User: How does this 67-residue minibinder sit on its target, an mRNA interferase from Microcystis?

Target: MRGDIYLADFNPSRGSEQAGIRPVIIVQHNNIDRFTSTVVVIPLTSNLRRAQIPGTMVIPAGQGGLNQESVALCYQIVVIDRQRLQRQLGTLSSSYLQQLEDVMRYTLDLT

Starting design: SFDFGRTFTSDDEVRAKARELLRRGISGSLAAILLATALADQQTRETGRPARFTLLPVFRIVREAQQ

Folding the sequences together gives this model.
Amino acid sequence: MRGDIYLADFNPSRGSEQAGIRPVIIVQHNNIDRFTSTVVVIPLTSNLRRAQIPGTMVIPAGQGGLNQESVALCYQIVVIDRQRLQRQLGTLSSSYLQQLEDVMRYTLDLT
Amino acid sequence: SFDFGRTFTSDDEVRAKARELLRRGISGSLAAILLATALADQQTRETGRPARFTLLPVFRIVREAQQ
């Protein structure tokens, strides 16, 4: 599960929250799985201008089943209901997952 | 375990629980994840909708509780 990339449904949403179906990276540790309906994820965007924001990481096309270059928005880490998860696209390599963890540590510690 | 058995109505209540978890030796990162998960479950119970709960504000509350 951890490092898997899924499409997730963020609808409906109002105000400033992002809507639509977007890829997400599962970042919850397998050992922390409780009998809960939720999962911790990081959303991805294909808007590469978002890579200029601290707390982000670029993931190349093809990695984890992504069909285009994407930005992991670590500062938008979110708890979602598992029923929002749709199709699995793939899984990050261990090296990209380690890089993501480093960016997460930086982002969460600075705020 | 980590059954809070309650409803949170303010940031102050979340902060108080965070301090309790920290006193028990739970790391700040784990405390934030557990609290955000509980708040997401609470949101589902209150709204009947699939949870979506941003974690970053909970990290800030936990960081303040560590200080």
């Amino acid at each position: 599960m951890r490092g898997d990339i899924y499409l997730a449904d963020f609808n409906p949403s109002r105000g400033s929250e992002q809507a639509g179906i977007r890829p997400v990276i599962i970042v919850q540790h397998n050992n922390i799985d409780r009998f809960t309906s939720t999962v911790v994820v990081i959303p991805l965007t294909s808007n590469l201008r978002r890579a200029q924001i601290p707390g982000t990481m670029v993931i190349p096309a093809g990695q984890g089943g992504l069909n285009q270059e994407s930005v992991a928005l670590c500062y938008q880490i979110v708890v979602i209901d598992r029923q929002r998860l749709q199709r699995q696209l793939g899984t990050l390599s261990s090296s990209y997952l380690q890089q993501l963890e480093d960016v997460m540590r930086y982002t969460l510690d600075l705020t | 375990s980590f059954d809070f058995g309650r409803t949170f109505t303010s940031d102050d209540e979340v902060r108080a629980k965070a301090r309790e978890l920290l006193r028990r030796g739970i790391s700040g990162s784990l405390a934030a994840i557990l609290l955000a998960t509980a708040l997401a479950d609470q949101q589902t119970r209150e709204t009947g909708r699939p949870a979506r709960f941003t974690l970053l504000p909970v990290f800030r509350i936990v960081r303040e509780a560590q200080q």

Expert: All structures and binding outcomes here are computed, not measured. Binder A51, F53 and L55 form backbone hydrogen bonds with target D81, V79 and I77, respectively, while binder R52 makes a salt bridge with target E17. The binder's second helix lies against target I32, T36 and V79, and its third reaches target L108 and D109.

User: Would D to L at position 41 make the binder better?

Expert: Probably, yes. In the second helix, D41 only grazes target T38. Leucine rests against both T36 and T38, and binder F4 also gains contact with T36. A nonpolar side chain plausibly suits the methyl groups of these threonines better than a charge does. This becomes the working design.

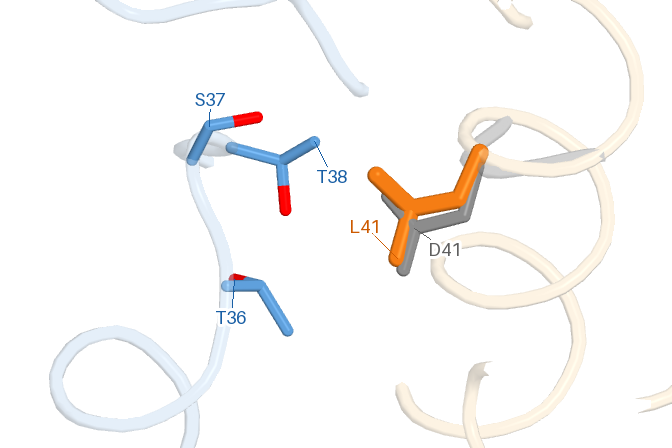
D to L at position 41 near target T36 and T38, with the old side chain gray, the new one orange and target residues blue. Here and below, any dashes link polar atoms that lie close in one sampled model; some don't hold up in repeat predictions, and the text doesn't count them.

User: Does T to L at position 37 make it stickier?

Expert: No, it is predicted to be far less sticky. T37, in the second helix, sits against target T36, and with leucine the binder cannot be placed reliably. The spot may be too tight for the larger side chain.

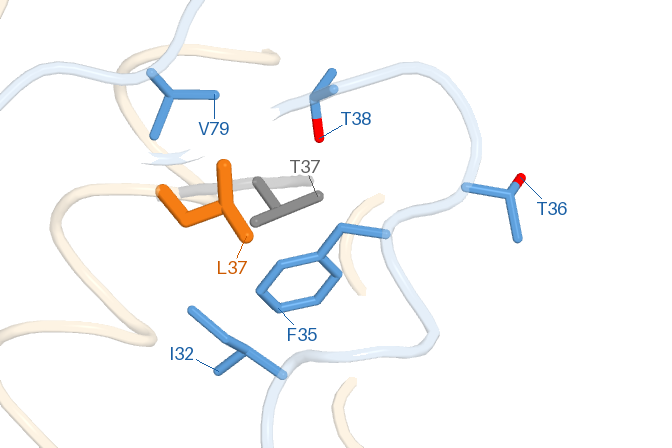
T to L at position 37, near target I32, T36 and T38.

User: How would you characterise L to A at position 55?

Expert: Predicted binding is greatly impaired. L55, in the third helix, nestles against target I77, V78 and V79. The alanine variant has no dependable pose, perhaps because a lone methyl group cannot cover that hydrophobic patch.

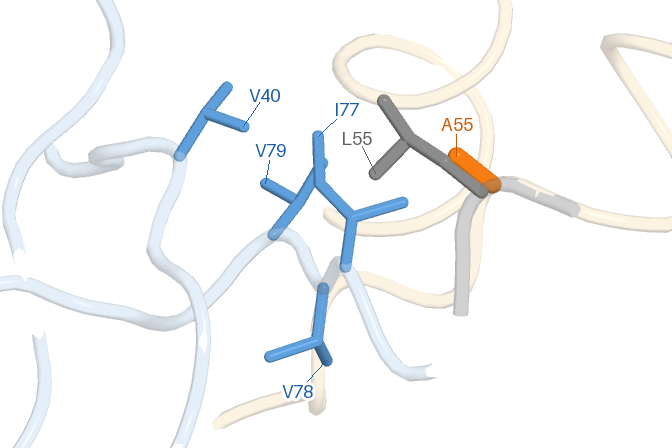
L to A at position 55, overlaid on the earlier design's pose beside target I77, V78 and V79.

User: Is L to P at position 55 an upgrade?

Expert: No, a large predicted downgrade, with no clear placement on the target. Proline lacks both leucine's reach and a backbone amide hydrogen, so it could compromise the packing as well as the hydrogen bond to target I77.

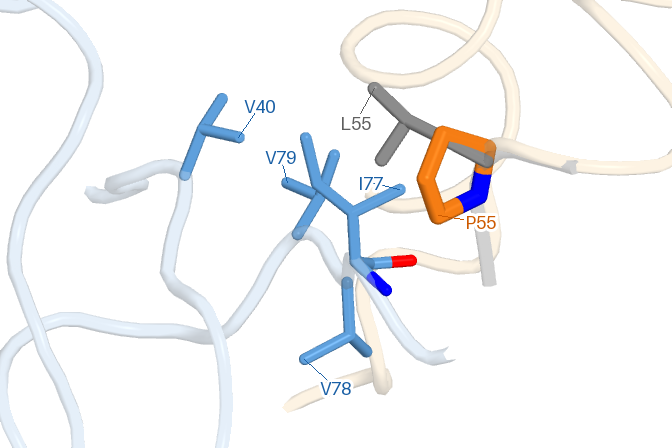
L to P at position 55, overlaid on the earlier design's pose beside target I77, V78 and V79.

User: What is the verdict on A to D at position 51?

Expert: Strongly detrimental, as modelled. A51 lies in a loop against target D81, with its backbone bonded to D81 and R84. Aspartate leaves the pose uncertain. It would add bulk at close quarters and might also repel D81.

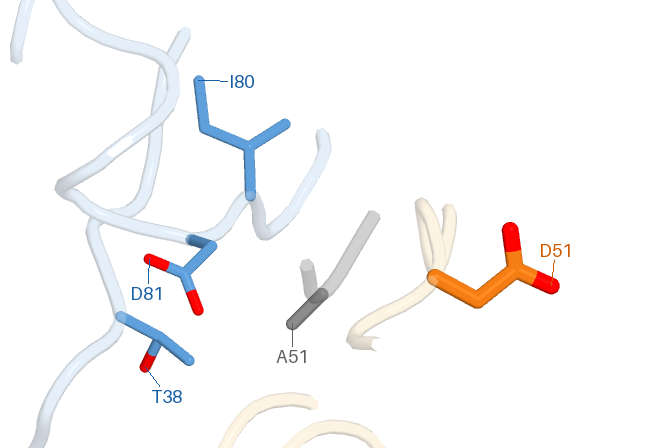
A to D at position 51, near target T38, I80 and D81.

User: Good or bad for binding: A to V at position 51?

Expert: Very bad, the prediction says. Valine keeps the backbone bond to target D81 and adds contact with T38 and I80. However, its bond to target R84 is gone, as is binder P50's packing there. Even uncharged bulk seems to unsettle this loop.

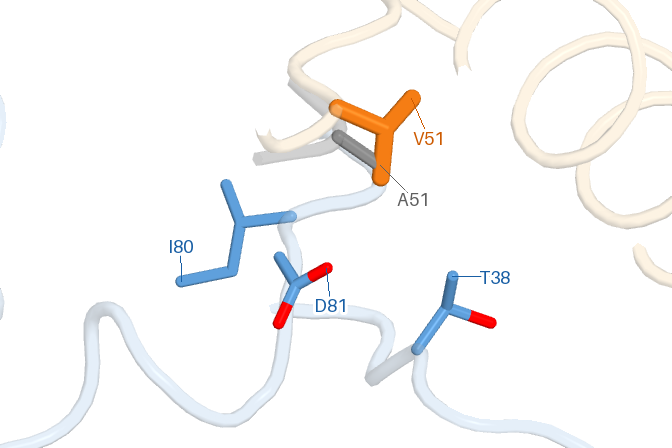
A to V at position 51, near target T38, I80 and D81.

User: Would R to P at position 52 improve the binder?

Expert: Probably not; it looks worse. R52, on the binder's strand, bonds to the backbone of target F10 and Q18 and pairs with E17. Proline touches F10, I80 and R84 but gives up those polar links. Binder P50 also loses packing against target Q83 and R84, and binder L41 against T36, suggesting that the rigid ring distorts the strand's fit.

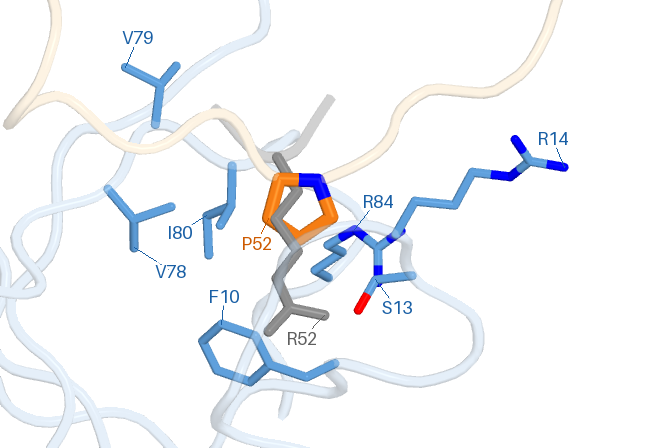
R to P at position 52, near target F10, I80 and R84.

User: Does L to N at position 56 make it stickier?

Expert: No, it is expected to be much less sticky. L56, in the third helix, only brushes target Y75, I77 and L108, yet asparagine yields no trustworthy pose. Such light contacts do not explain the loss, though leucine may support the binder's own fold.

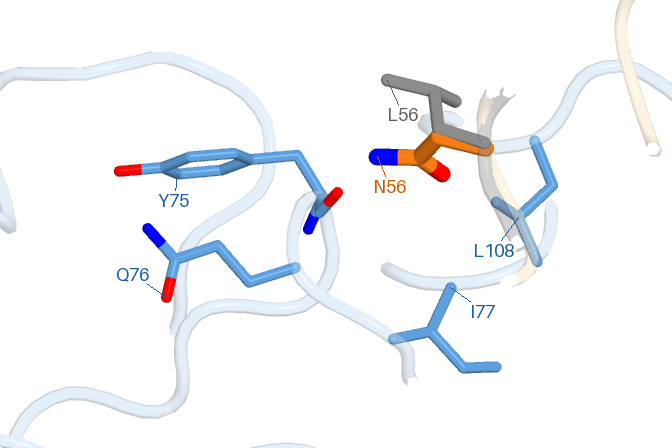
L to N at position 56, overlaid on the earlier design's pose beside target Y75, I77 and L108.

User: Characterise the outcome of A to P at position 51.

Expert: Computed binding is severely impaired, and no convincing complex emerges. Proline restricts the backbone and removes its amide hydrogen, which probably disrupts the pairing that alanine makes with target D81.

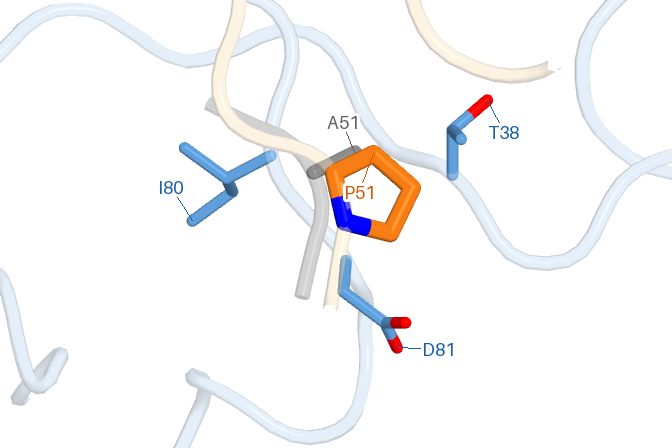
A to P at position 51, near target T38, I80 and D81.

User: Is R to L at position 52 an upgrade?

Expert: Yes, a predicted upgrade. Arginine's hydrogen bonds and its salt bridge to target E17 disappear, while leucine keeps contact with F10 and adds V78 and R84. Nonpolar packing appears to suit this site, provided the residue also suits a strand, as leucine does and proline does not. The working design now carries L41 and L52.

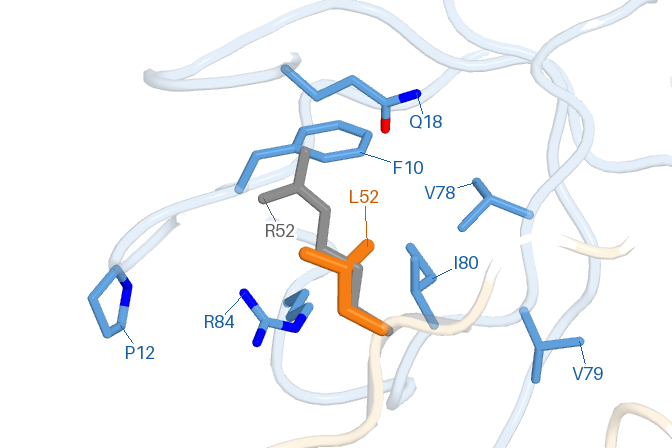
R to L at position 52, near target F10, V78 and R84.

User: Your verdict on T to M at position 37?

Expert: Highly detrimental in the prediction. Methionine retains contact with target T36 and reaches I32, but binder F4 and L41 lose T36, and binder L34 loses I32. As with leucine here, the likely problem is crowding.

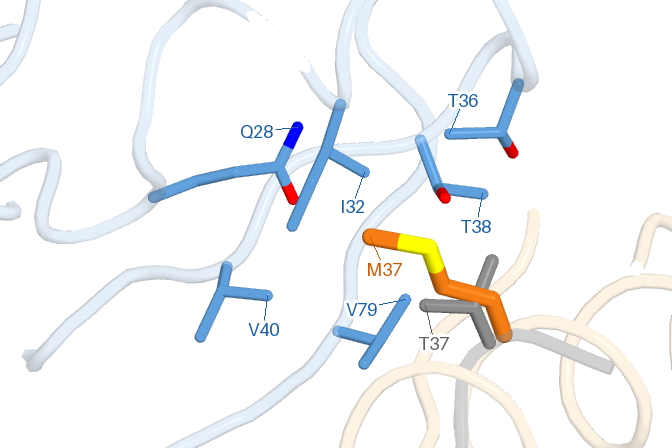
T to M at position 37, near target I32, T36 and T38.

User: Is F to Y at position 59 good or bad for binding?

Expert: Bad, as computed. Either ring reaches from the third helix to target L108 and L110, but with tyrosine, binder F4 and L41 lose touch with target T36. The added hydroxyl may sit poorly beside the leucines, although the local contacts show no clear cause.

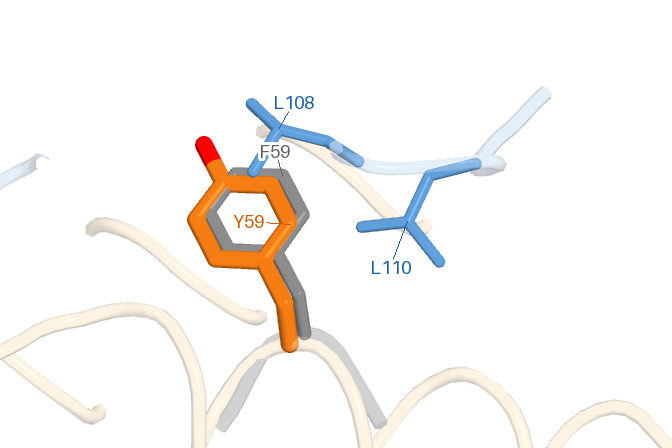
F to Y at position 59, near target L108 and L110.

User: Would L to F at position 55 make the binder better?

Expert: Probably not; it comes out worse. Phenylalanine keeps leucine's contacts and adds target V40. Binder F59, V62 and R63 gain contacts too, while binder I33 loses target I32. The larger ring may shift how the helices sit, so extra contacts need not mean a better fit.

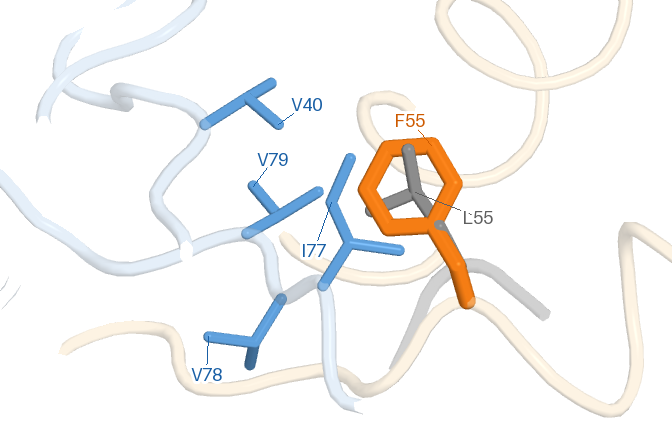
L to F at position 55, near target V40, I77, V78 and V79.

User: Does F to H at position 53 make it stickier?

Expert: No, it is modelled as less sticky. The strand's backbone bond to target V79 survives. Binder F2 gains target I32 and binder R63 bonds to target L108, while binder F4 loses T36. These shifts offer no clear explanation; phenylalanine may pack better within the binder itself.

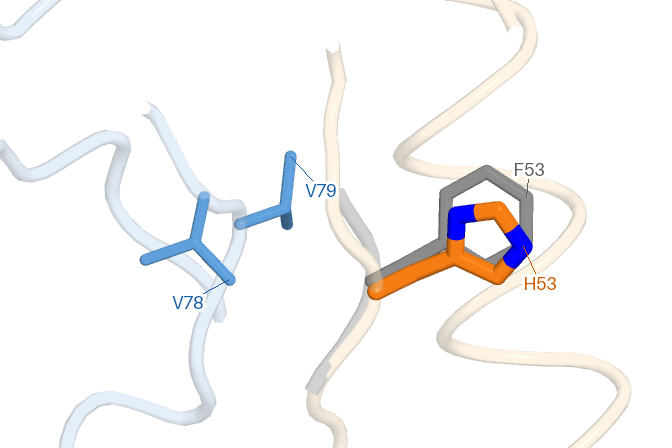
F to H at position 53, near target V78 and V79.

User: How would you characterise I to Q at position 33?

Expert: Predicted binding improves. I33, in the second helix, leans on target I32. Glutamine instead hydrogen-bonds to the backbone of target V27 and H29 and lies against Q28, H29 and V40, so its amide seems to satisfy polar groups that isoleucine cannot. Binder F59 gains target I77 and binder V62 gains L110, though binder P50 loses its packing against R84. This step adds Q33 to the working design.

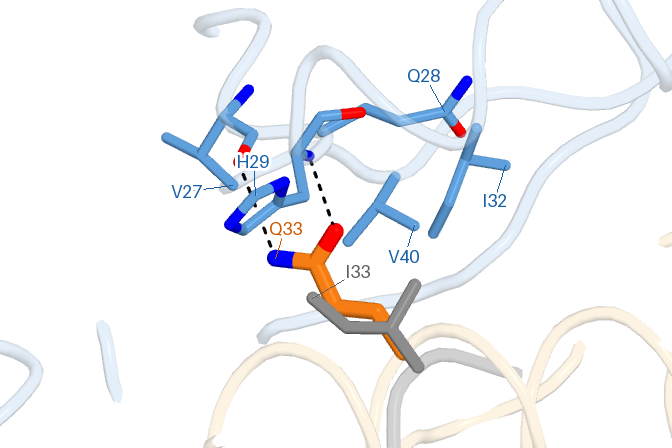
I to Q at position 33, near target V27, Q28, H29, I32 and V40.

User: Is R to H at position 63 an upgrade?

Expert: No, more of a sidegrade by prediction. R63, in the third helix, forms a salt bridge with target D109 in the working design. Histidine still touches D109 and bonds to its backbone instead, while binder G28 loses a backbone bond to target T111. The exchange appears roughly even, and R63 stays.

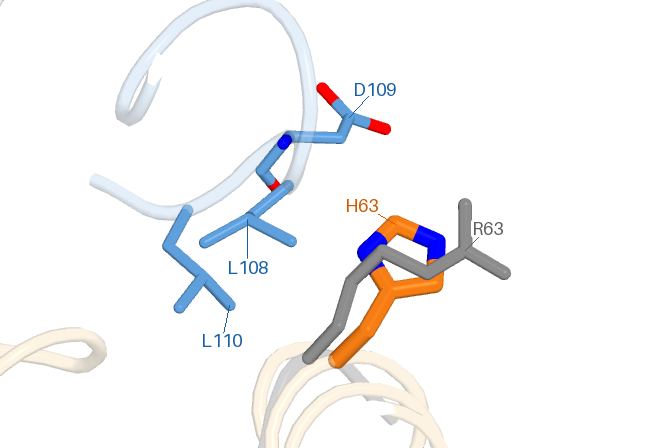
R to H at position 63, near target L108, D109 and L110.

User: Which design comes out best overall?

Expert: The one combining D to L at position 41, R to L at position 52 and I to Q at position 33. It is predicted to bind far better than the start, with a confidently modelled interface.

Its sequence: SFDFGRTFTSDDEVRAKARELLRRGISGSLAAQLLATALALQQTRETGRPALFTLLPVFRIVREAQQ

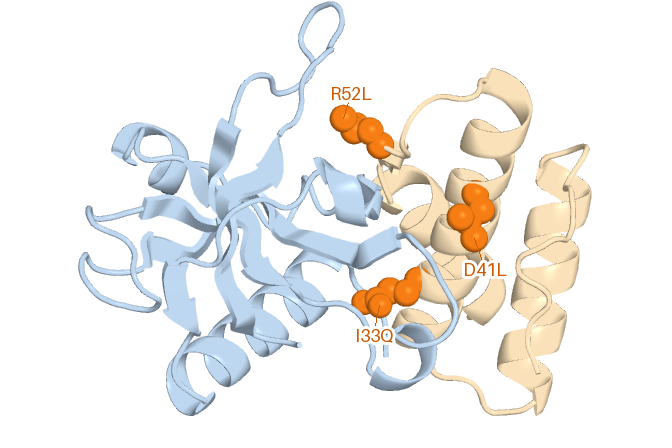
The whole final complex, with the target pale blue, the binder pale orange and side chains that differ from the start as orange spheres.

User: What does this target want from a binder?

Expert: The predictions favor backbone pairing from binder positions 51, 53 and 55 to target D81, V79 and I77, surrounded by well-sized nonpolar side chains. That means leucine at 55 on target I77 to V79, leucine at 52 by F10, leucine at 41 by T38, and phenylalanine at 59 against L108 and L110. They favor a polar side chain at 33, where glutamine reaches the target's backbone, and accept arginine or histidine at 63.

They also favor keeping binder A51 and T37 small, and retaining F53 and L56 despite little side-chain contact with the target. The changes they disfavor are proline at 51, 52 or 55, extra bulk at 37 or 51, a smaller or larger residue at 55, and more polar replacements at 53, 56 or 59.